Fitting a helical minibinder to a polymer-forming cytoskeletal protein

How does a small protein grip a surface where acidic side chains, oily side chains and loop backbone lie close together? Covering nonpolar groups is generally favorable, but each polar group stripped of water needs a new partner. That is the problem posed by this site on a polymer-forming cytoskeletal protein from Flavobacteriaceae.

Target sequence: MENFKEITLDDAIELVNKNAVIFNEDIIHELEANYEVAGKIVLYSGTTTLDNLVVGNDIVIVDGDLNITDIIEDCEGVDSSLLIVLGNVNCKSLITLSSIFITGDLNATNAIVGDSLCNLSLDVGGNIVTKTILEYGHAIAAEGTITVNDVFSFNAVQDTNGIIEQNLEREDMVDDIVEIDDDEKMENLWETIKYIKNGGEVFREA

Starting binder, 73 residues: SELEKDFAQVMAKAEKLKKLIQSNIKSKEEIEELIEAGKDFIEKYGDKNTGIGVQIDVLKHLVFNAKKLIEDN

This is the structural model for those sequences.
């Protein structure tokens, strides 16, 4: 049975202190900062399974594992979105323009995309397993290991062993998400998001 | 440094624009200001014989995608 309710800031802090040993101080800091601009704090109690999750202008806390059949995104909320999962996350793709904390593992069968103008981060307490990471100015960090095939990165993708090096270029991206601008191939963020939401793989497969 | 101050100024404009978009206010003036500031930074520092490749990559990405916001409006 799904457990969904609006909670107070004090309730959220108490929950985090009780359950989220890793990142607890950082999460509380972000809760307090985002509470000033967020709409509400929504709590999902226990293992939660949905087709998609859109984190709007809210703070969303999952106290358990989050299993999403398709897409996790926070693209509509931009600066005021915050997702906190006190457990593991499974999805097809995760697209973040804001802040996400996951205390367990993150498994995304297709792609992870981060873009926050180098100001925000995706922080994972366990391992990340995915096919593709597109880091367009976003800190992406795992405290465990990152297992990934394709990495394109402006800023930092790192795990317990250090920086994960970029191994693909814009020239390797499908034509659907790049355009020529002043004789340079440039990635279109919104076309990238749309392509991934439709199940697309962003790098040409051999 | 002058570079750090110039970069911070461009990023401050980008943050302001994000907040306007959140409020469902699309200011063409703010978008155009961001594009100009980004282009100026790239022109001034675009000779990358120093370790500023990340800053240039982020600003080129930002300028290109800001242009797309104008085209959609």
């Amino acid at each position: 049975m799904e457990n969904f309710k609006e909670i107070t800031l004090d309730d959220a802090i108490e929950l985090v202190n009780k359950n989220a040993v890793i990142f607890n101080e950082d999460i509380i800091h972000e809760l307090e900062a985002n509470y000033e601009v967020a709409g509400k704090i929504v709590l999902y109690s226990g293992t939660t399974t949905l087709d998609n999750l859109v984190v709007g202008n809210d703070i969303v806390i999952v106290d358990g594992d989050l299993n999403i059949t398709d897409i996790i995104e926070d693209c509509e909320g931009v600066d005021s979105s915050l997702l906190i999962v006190l457990g593991n996350v499974n999805c097809k793709s995760l697209i973040t323009l804001s802040s996400i904390f996951i205390t367990g593992d993150l498994n995304a069968t297709n792609a992870i995309v981060g873009d926050s103008l180098c100001n925000l981060s995706l922080d994972v307490g366990g391992n990340i397993v995915t096919k593709t990471i597109l880091e367009y100015g976003h800190a992406i960090a795992a405290e465990g290991t990152i297992t990934v095939n394709d990495v394109f990165s402006f800023n930092a993708v790192q795990d317990t062993n250090g920086i994960i090096e970029q191994n693909l270029e814009r020239e390797d991206m499908v034509d659907d998400i790049v355009e020529i601008d002043d004789d340079e191939k440039m990635e279109n963020l919104w076309e990238t998001i749309k392509y991934i939401k439709n199940g697309g793989e962003v790098f040409r497969e051999a | 440094s002058e570079l750090e101050k110039d970069f911070a100024q461009v990023m401050a404009k980008a943050e302001k624009l994000k907040k306007l978009i959140q409020s469902n206010i699309k200011s063409k003036e703010e978008i155009e200001e961001l594009i100009e500031a980004g282009k100026d930074f790239i022109e001034k520092y675009g000779d990358k014989n120093t370790g500023i490749g990340v800053q240039i990559d982020v600003l080129k990405h930002l300028v290109f995608n800001a242009k797309k916001l104008i085209e959609d409006n």

Every structure and outcome here is computed, not measured. Each step mutates the incumbent, the best design so far. All target residues named are numbered 75 or higher, and lower numbers belong to the binder.

Step 1. On binder helix 3, Val54 rests against target Phe154 and Asn155, and Asp57 against Phe154. Might the V54Y, D57F variant be expected to bind more poorly?

Result: Yes, poorer binding is expected, and the incumbent stays. Phe57 reaches Phe154 and Arg170, but Tyr54 only grazes Cys118 and Phe154. The binder shifts, and its Gln22 loses Gly77 and Val78, suggesting that the two rings together are hard to accommodate.

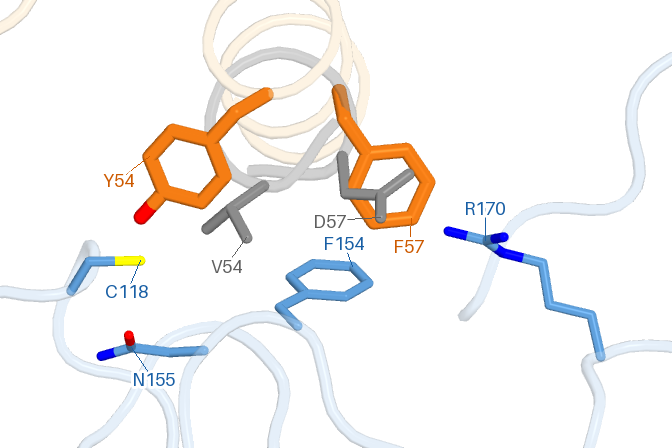
V54Y and D57F, with old side chains gray, new ones orange, and target Cys118, Phe154, Asn155 and Arg170 blue. Here and below, any dashes link polar atoms that lie close in one sampled model; the discussion ignores those that don't recur across predictions.

Step 2. Lys18 on helix 1 brushes target Asp79 and Ser116, while Lys67 on helix 3 forms a salt bridge with Asp181. How would K18N with K67H change engagement?

Result: Predicted engagement weakens, so both are dropped. Asn18 makes only glancing contact, His67 has no steady partner, and Glu15 and Gln22 lose hydrogen bonds. The missing salt bridge plausibly contributes, since histidine is mostly uncharged.

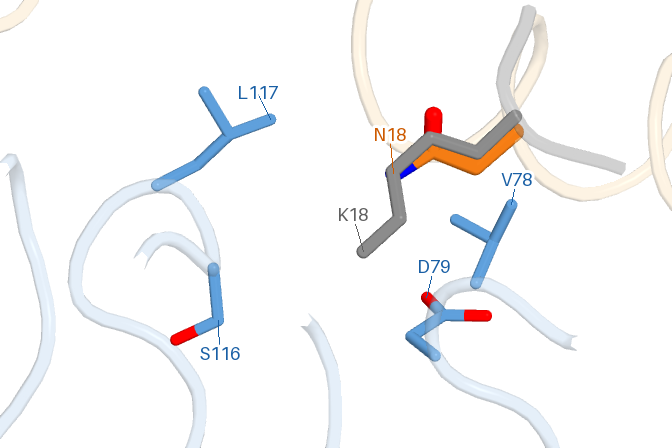
K18N beside target Val78, Asp79, Ser116 and Leu117.

Step 3. On helix 3, Phe64 lies across target Glu179, Asp181, Met186, Glu187 and Asn188, and Asn65 hydrogen-bonds to the backbone of Glu187 and Leu189. With F64L and N65Q, is binding increased, decreased or unchanged?

Result: Decreased, by prediction, and the incumbent holds. Leu64 retains only Glu179 and Asp181, and Gln65 bonds to Trp190 instead of the backbone. Removing the broad ring may loosen this region, though the two effects cannot be separated.

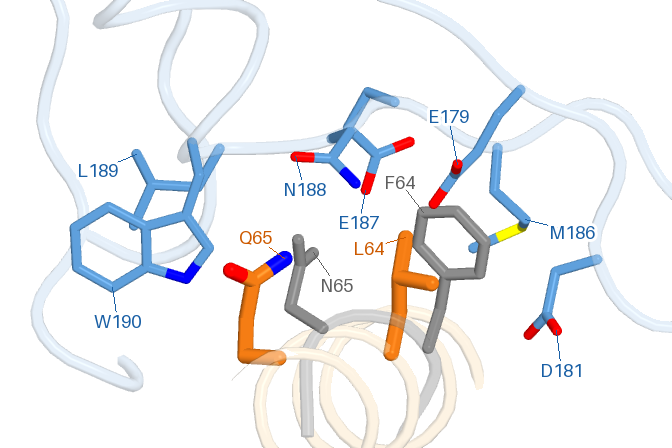
F64L and N65Q with target Glu179, Asp181 and Met186 through Trp190.

Step 4. Glu15 on helix 1 hydrogen-bonds to target Asn119 but sits near the like charge of Asp79. Asn65 still holds the target backbone. Should you prioritize E15L with N65F?

Result: No, predicted binding falls sharply. Leu15 scarcely reaches Asn119, and Phe65 trades the backbone bonds for contact with Trp190. A rigid ring may fit poorly where the small amide sat.

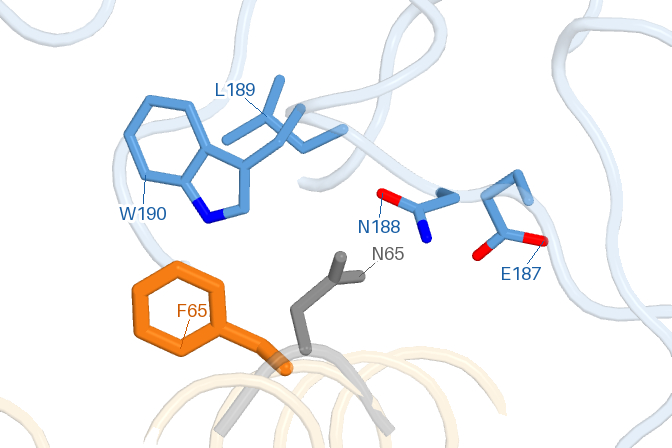
N65F beside target Glu187, Asn188, Leu189 and Trp190.

Step 5. Val54 again starts against target Phe154 and Asn155, and Asn65 against Glu187 and Leu189. Does binding survive V54Y with N65M intact?

Result: Yes, modelled binding is about the same, and the incumbent remains. Tyr54 makes only light contact, while Met65 lies along Asn188, Leu189 and Trp190. Packing by this flexible chain may compensate for the lost hydrogen bonds.

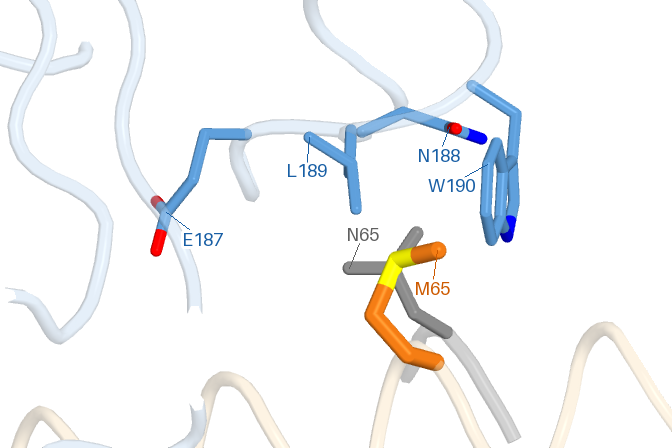
N65M beside target Glu187 through Trp190.

Step 6. Gly38 on helix 2 has no steady target contact. His61 on helix 3 touches target Tyr136, Phe154 and Glu187 and hydrogen-bonds to Asp115 and Glu187. Is binding preserved with G38I and H61F?

Result: Preserved and improved in the prediction, making this the new incumbent. Phe61 gives up the hydrogen bonds but keeps the packing and adds Met186 and Leu189. Binder Lys18 and Val58 settle onto Leu117 as Met11 withdraws, and Gln22 loses Gly77. The largely nonpolar surroundings probably suit phenylalanine, although Ile38, still away from the target, could help by steadying its helix.

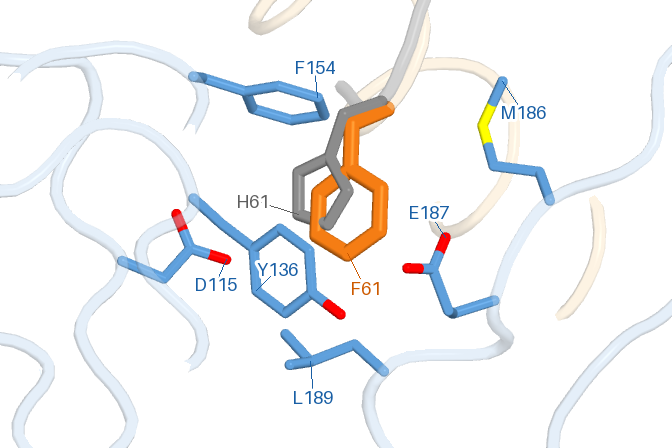
H61F among target Asp115, Tyr136, Phe154, Met186, Glu187 and Leu189.

Step 7. Val54 contacts target Phe154 and Asn155, and Leu62, also on helix 3, skims Leu117. Might V54L with L62A bind more poorly?

Result: No, binding is expected to be similar, and neither is kept. Leu54 adds Cys118, Ala62 still skims Leu117, and helix 1 gains contacts, including a salt bridge from Lys19 to Asp79. The contacts do not explain why no benefit follows.

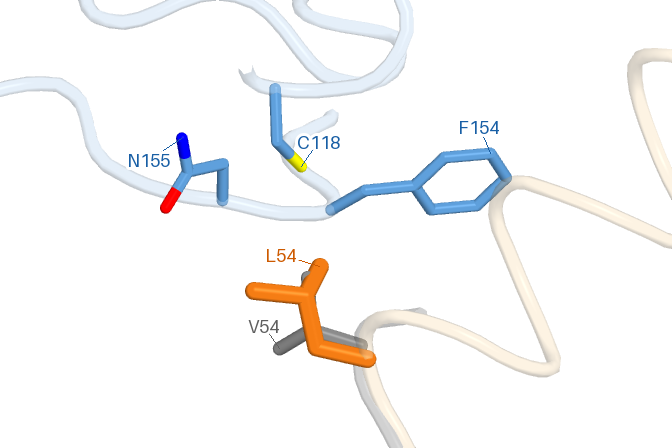
V54L beside target Cys118, Phe154 and Asn155.

Step 8. Ala14 on helix 1 lightly touches target Leu117, and Asp57 leans on Phe154. How would A14M with D57T change engagement?

Result: Computed engagement weakens greatly, and the pair is discarded. No reliable bound arrangement emerges, so contacts offer no explanation. Methionine might crowd the interface, or threonine might destabilize helix 3.

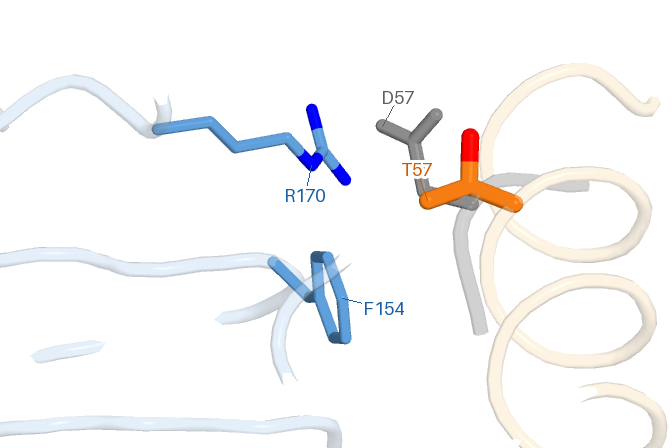
D57T with target Phe154 and Arg170.

Step 9. Phe61 nestles among target Tyr136, Phe154, Met186, Glu187 and Leu189, while Asn65 touches Asn188 and bonds to the Leu189 backbone. With F61K and N65K, is binding increased, decreased or unchanged?

Result: Greatly decreased, by prediction, so the incumbent stays. The binder cannot be placed with confidence. Although the target is acidic, burying charges among these nonpolar groups is probably costly.

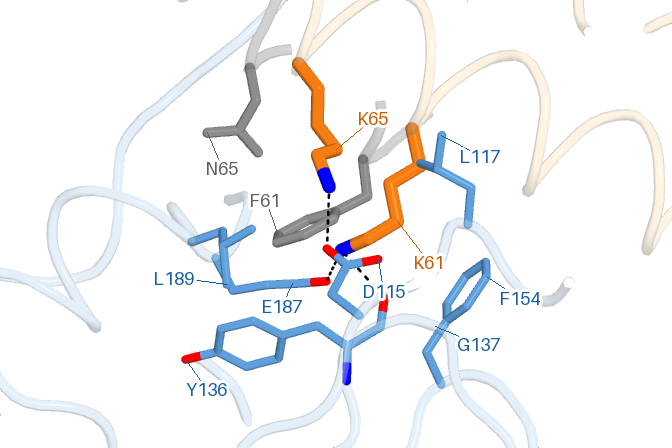
F61K and N65K with target residues including Asp115, Tyr136, Phe154, Glu187 and Leu189.

Step 10. Glu15 now touches target Leu117 while bonding to Asn119, and Leu62 just reaches Leu117. Should you prioritize E15L with L62F?

Result: There is no particular reason to, as predicted binding hardly changes. Leu15 merely brushes Asp79, while Phe62 presses on Leu117, which binder Met11 regains and Lys18 loses. New packing may offset the lost bond. This tolerance hints that N65F was the larger problem in step 4.

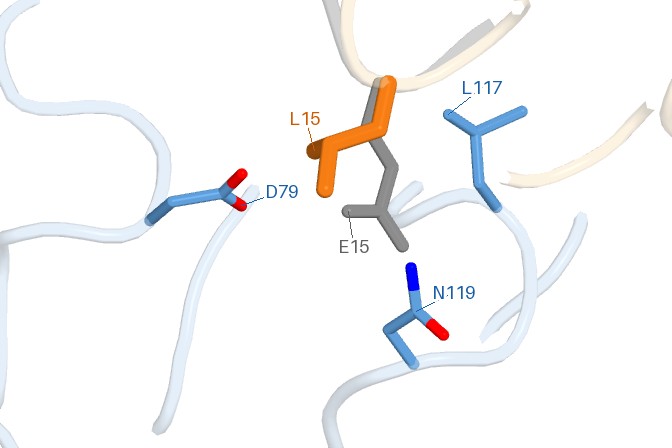
E15L near target Asp79, Leu117 and Asn119.

Step 11. Lys39 on helix 2 has no steady target partner, and Asn65 sits against target Asn188 and Leu189. Does binding survive K39E with N65L intact?

Result: No, it is predicted to weaken severely, and both are dropped. There is no dependable pose to inspect. Leucine's branched side chain may offer neither an amide's hydrogen bonds nor methionine's adaptable fit, but the charge reversal could also matter.

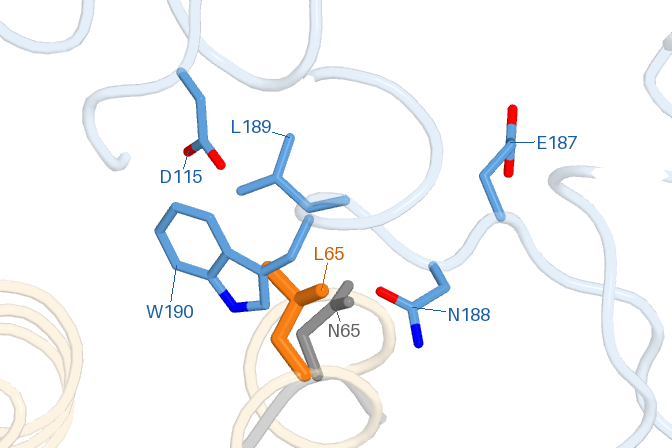
N65L, laid onto the earlier design's pose, near target Asp115 and Glu187 through Trp190.

Step 12. Lys18 lies against target Ser116 and Leu117, and Phe64 covers Glu179, Asp181 and Met186. Is binding preserved with K18F and F64I?

Result: No, modelled binding is reduced, and the incumbent holds. Phe18 contacts Asp115 and Leu117, Ile64 loses Glu179, and Glu15 leaves Leu117. As in step 3, a smaller residue at 64 covers less target, which may contribute.

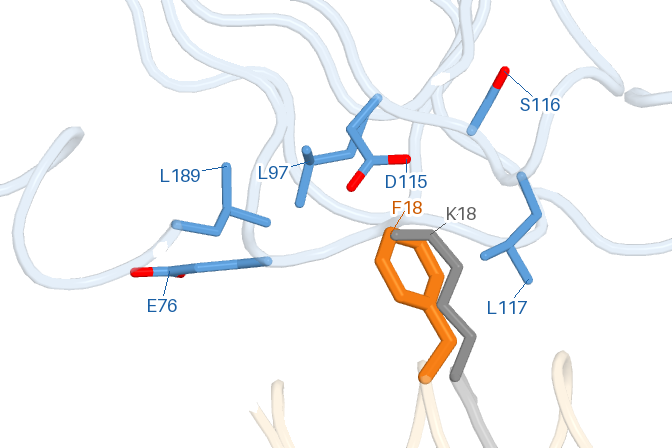
K18F with target residues including Asp115, Ser116 and Leu117.

Step 13. Ser23 on helix 1 makes no lasting target contact, while Asn65 bonds to the backbone of target Leu189. Might S23K with N65Q bind more poorly?

Result: No, it is expected to bind better and becomes the incumbent. Gln65 bonds to the backbone of both Glu187 and Leu189. Lys23 and Lys19 meet Val78, and Lys18 bonds to the Asp115 backbone. The longer amide and the helix 1 contacts may both help. N65Q behaved differently alongside Leu64 and His61 in step 3, so its neighbors seem to matter.

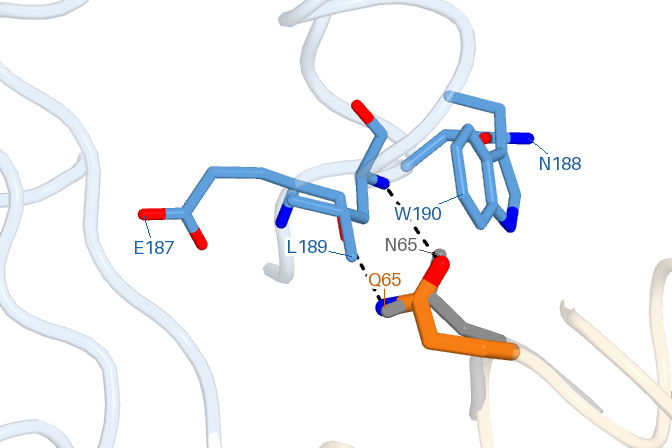
N65Q beside target Glu187, Asn188, Leu189 and Trp190.

Step 14. Gln22 on helix 1 now rests on target Leu97 and Trp190, and Lys67 pairs with Asp181. How would Q22M with K67L change engagement?

Result: Predicted engagement weakens greatly, and neither is kept. Met22 retains both partners and adds Val78, whereas Leu67 has no steady contact. Together with step 2, this points toward the lost salt bridge, without isolating it.

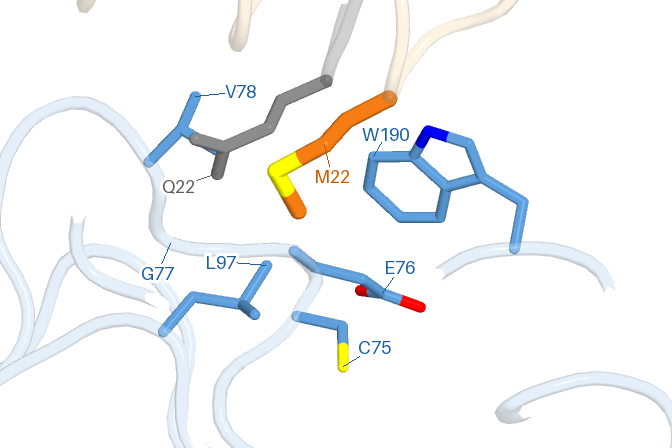
Q22M with target residues including Val78, Leu97 and Trp190.

Step 15. On helix 1, Lys5 has no regular partner and Lys19 touches target Val78. With K5E and K19L, is binding increased, decreased or unchanged?

Result: Essentially unchanged as computed, so the incumbent remains. Glu5 stays free of the target and Leu19 keeps Val78, suggesting that this contact needs only a hydrocarbon chain.

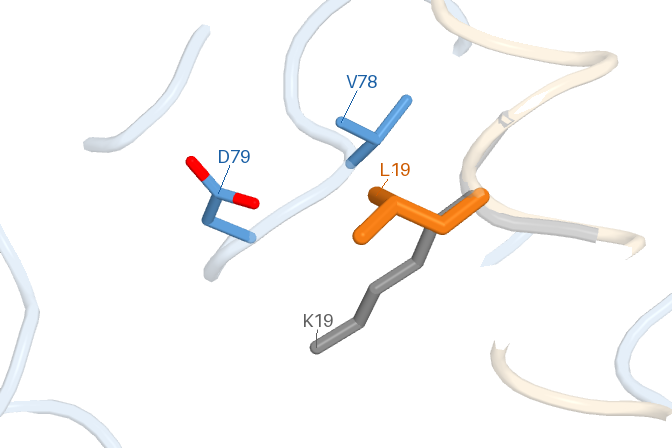
K19L beside target Val78 and Asp79.

Step 16. Met11 on helix 1 grazes target Leu117, and Phe61 contacts Tyr136, Phe154, Met186, Glu187 and Leu189. Should you prioritize M11I with F61I?

Result: No, predicted binding falls steeply. Ile11 loses touch, and Ile61 misses Tyr136 and Leu189. Binder Lys23 and Lys60 gain salt bridges, but Glu15 and Lys18 lose hydrogen bonds. Isoleucine probably cannot fill the space that the ring occupies.

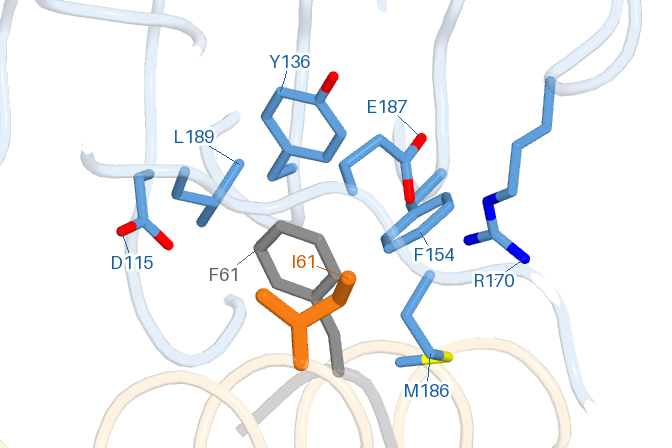
F61I with target residues including Tyr136, Phe154, Met186, Glu187 and Leu189.

The best design comes from step 13 and carries S23K, G38I, H61F and N65Q. It is predicted to bind far better than the start, with a confidently modelled interface.

Final sequence: SELEKDFAQVMAKAEKLKKLIQKNIKSKEEIEELIEAIKDFIEKYGDKNTGIGVQIDVLKFLVFQAKKLIEDN

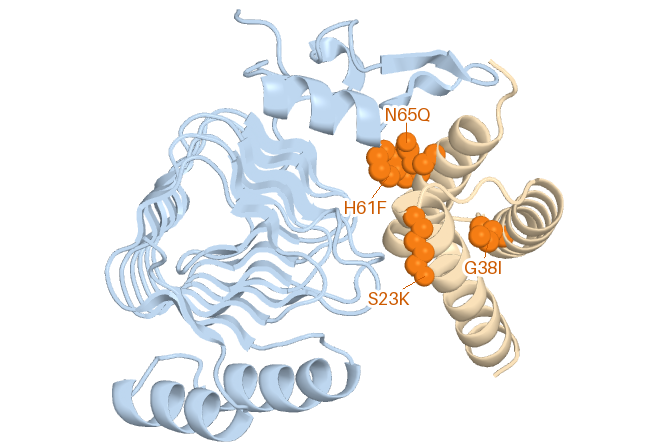
The final complex, with the target pale blue, the binder pale orange and side chains that differ from the start as orange spheres.

What does this target want? Because the mutations come in pairs, the lessons are inferences. The predictions favor a helix 3 with phenylalanine at 61, against target Tyr136, Phe154, Met186 and Leu189, and another broad ring at 64. They favor an amide at 65 that reaches the target backbone, though methionine appears tolerated, and a positive charge at 67 for Asp181, beside the bridge from Lys68 to Glu179. Helix 1 adds support, with Lys18 at Asp115 and Leu117, Ile21 and Gln22 at Trp190, and long side chains at 19 and 23 on Val78.

Binder positions 15, 19, 54 and 62 appear more forgiving. The predictions argue against lysine or isoleucine at 61, smaller aliphatic residues at 64, phenylalanine, leucine or lysine at 65, and removing the charge at 67.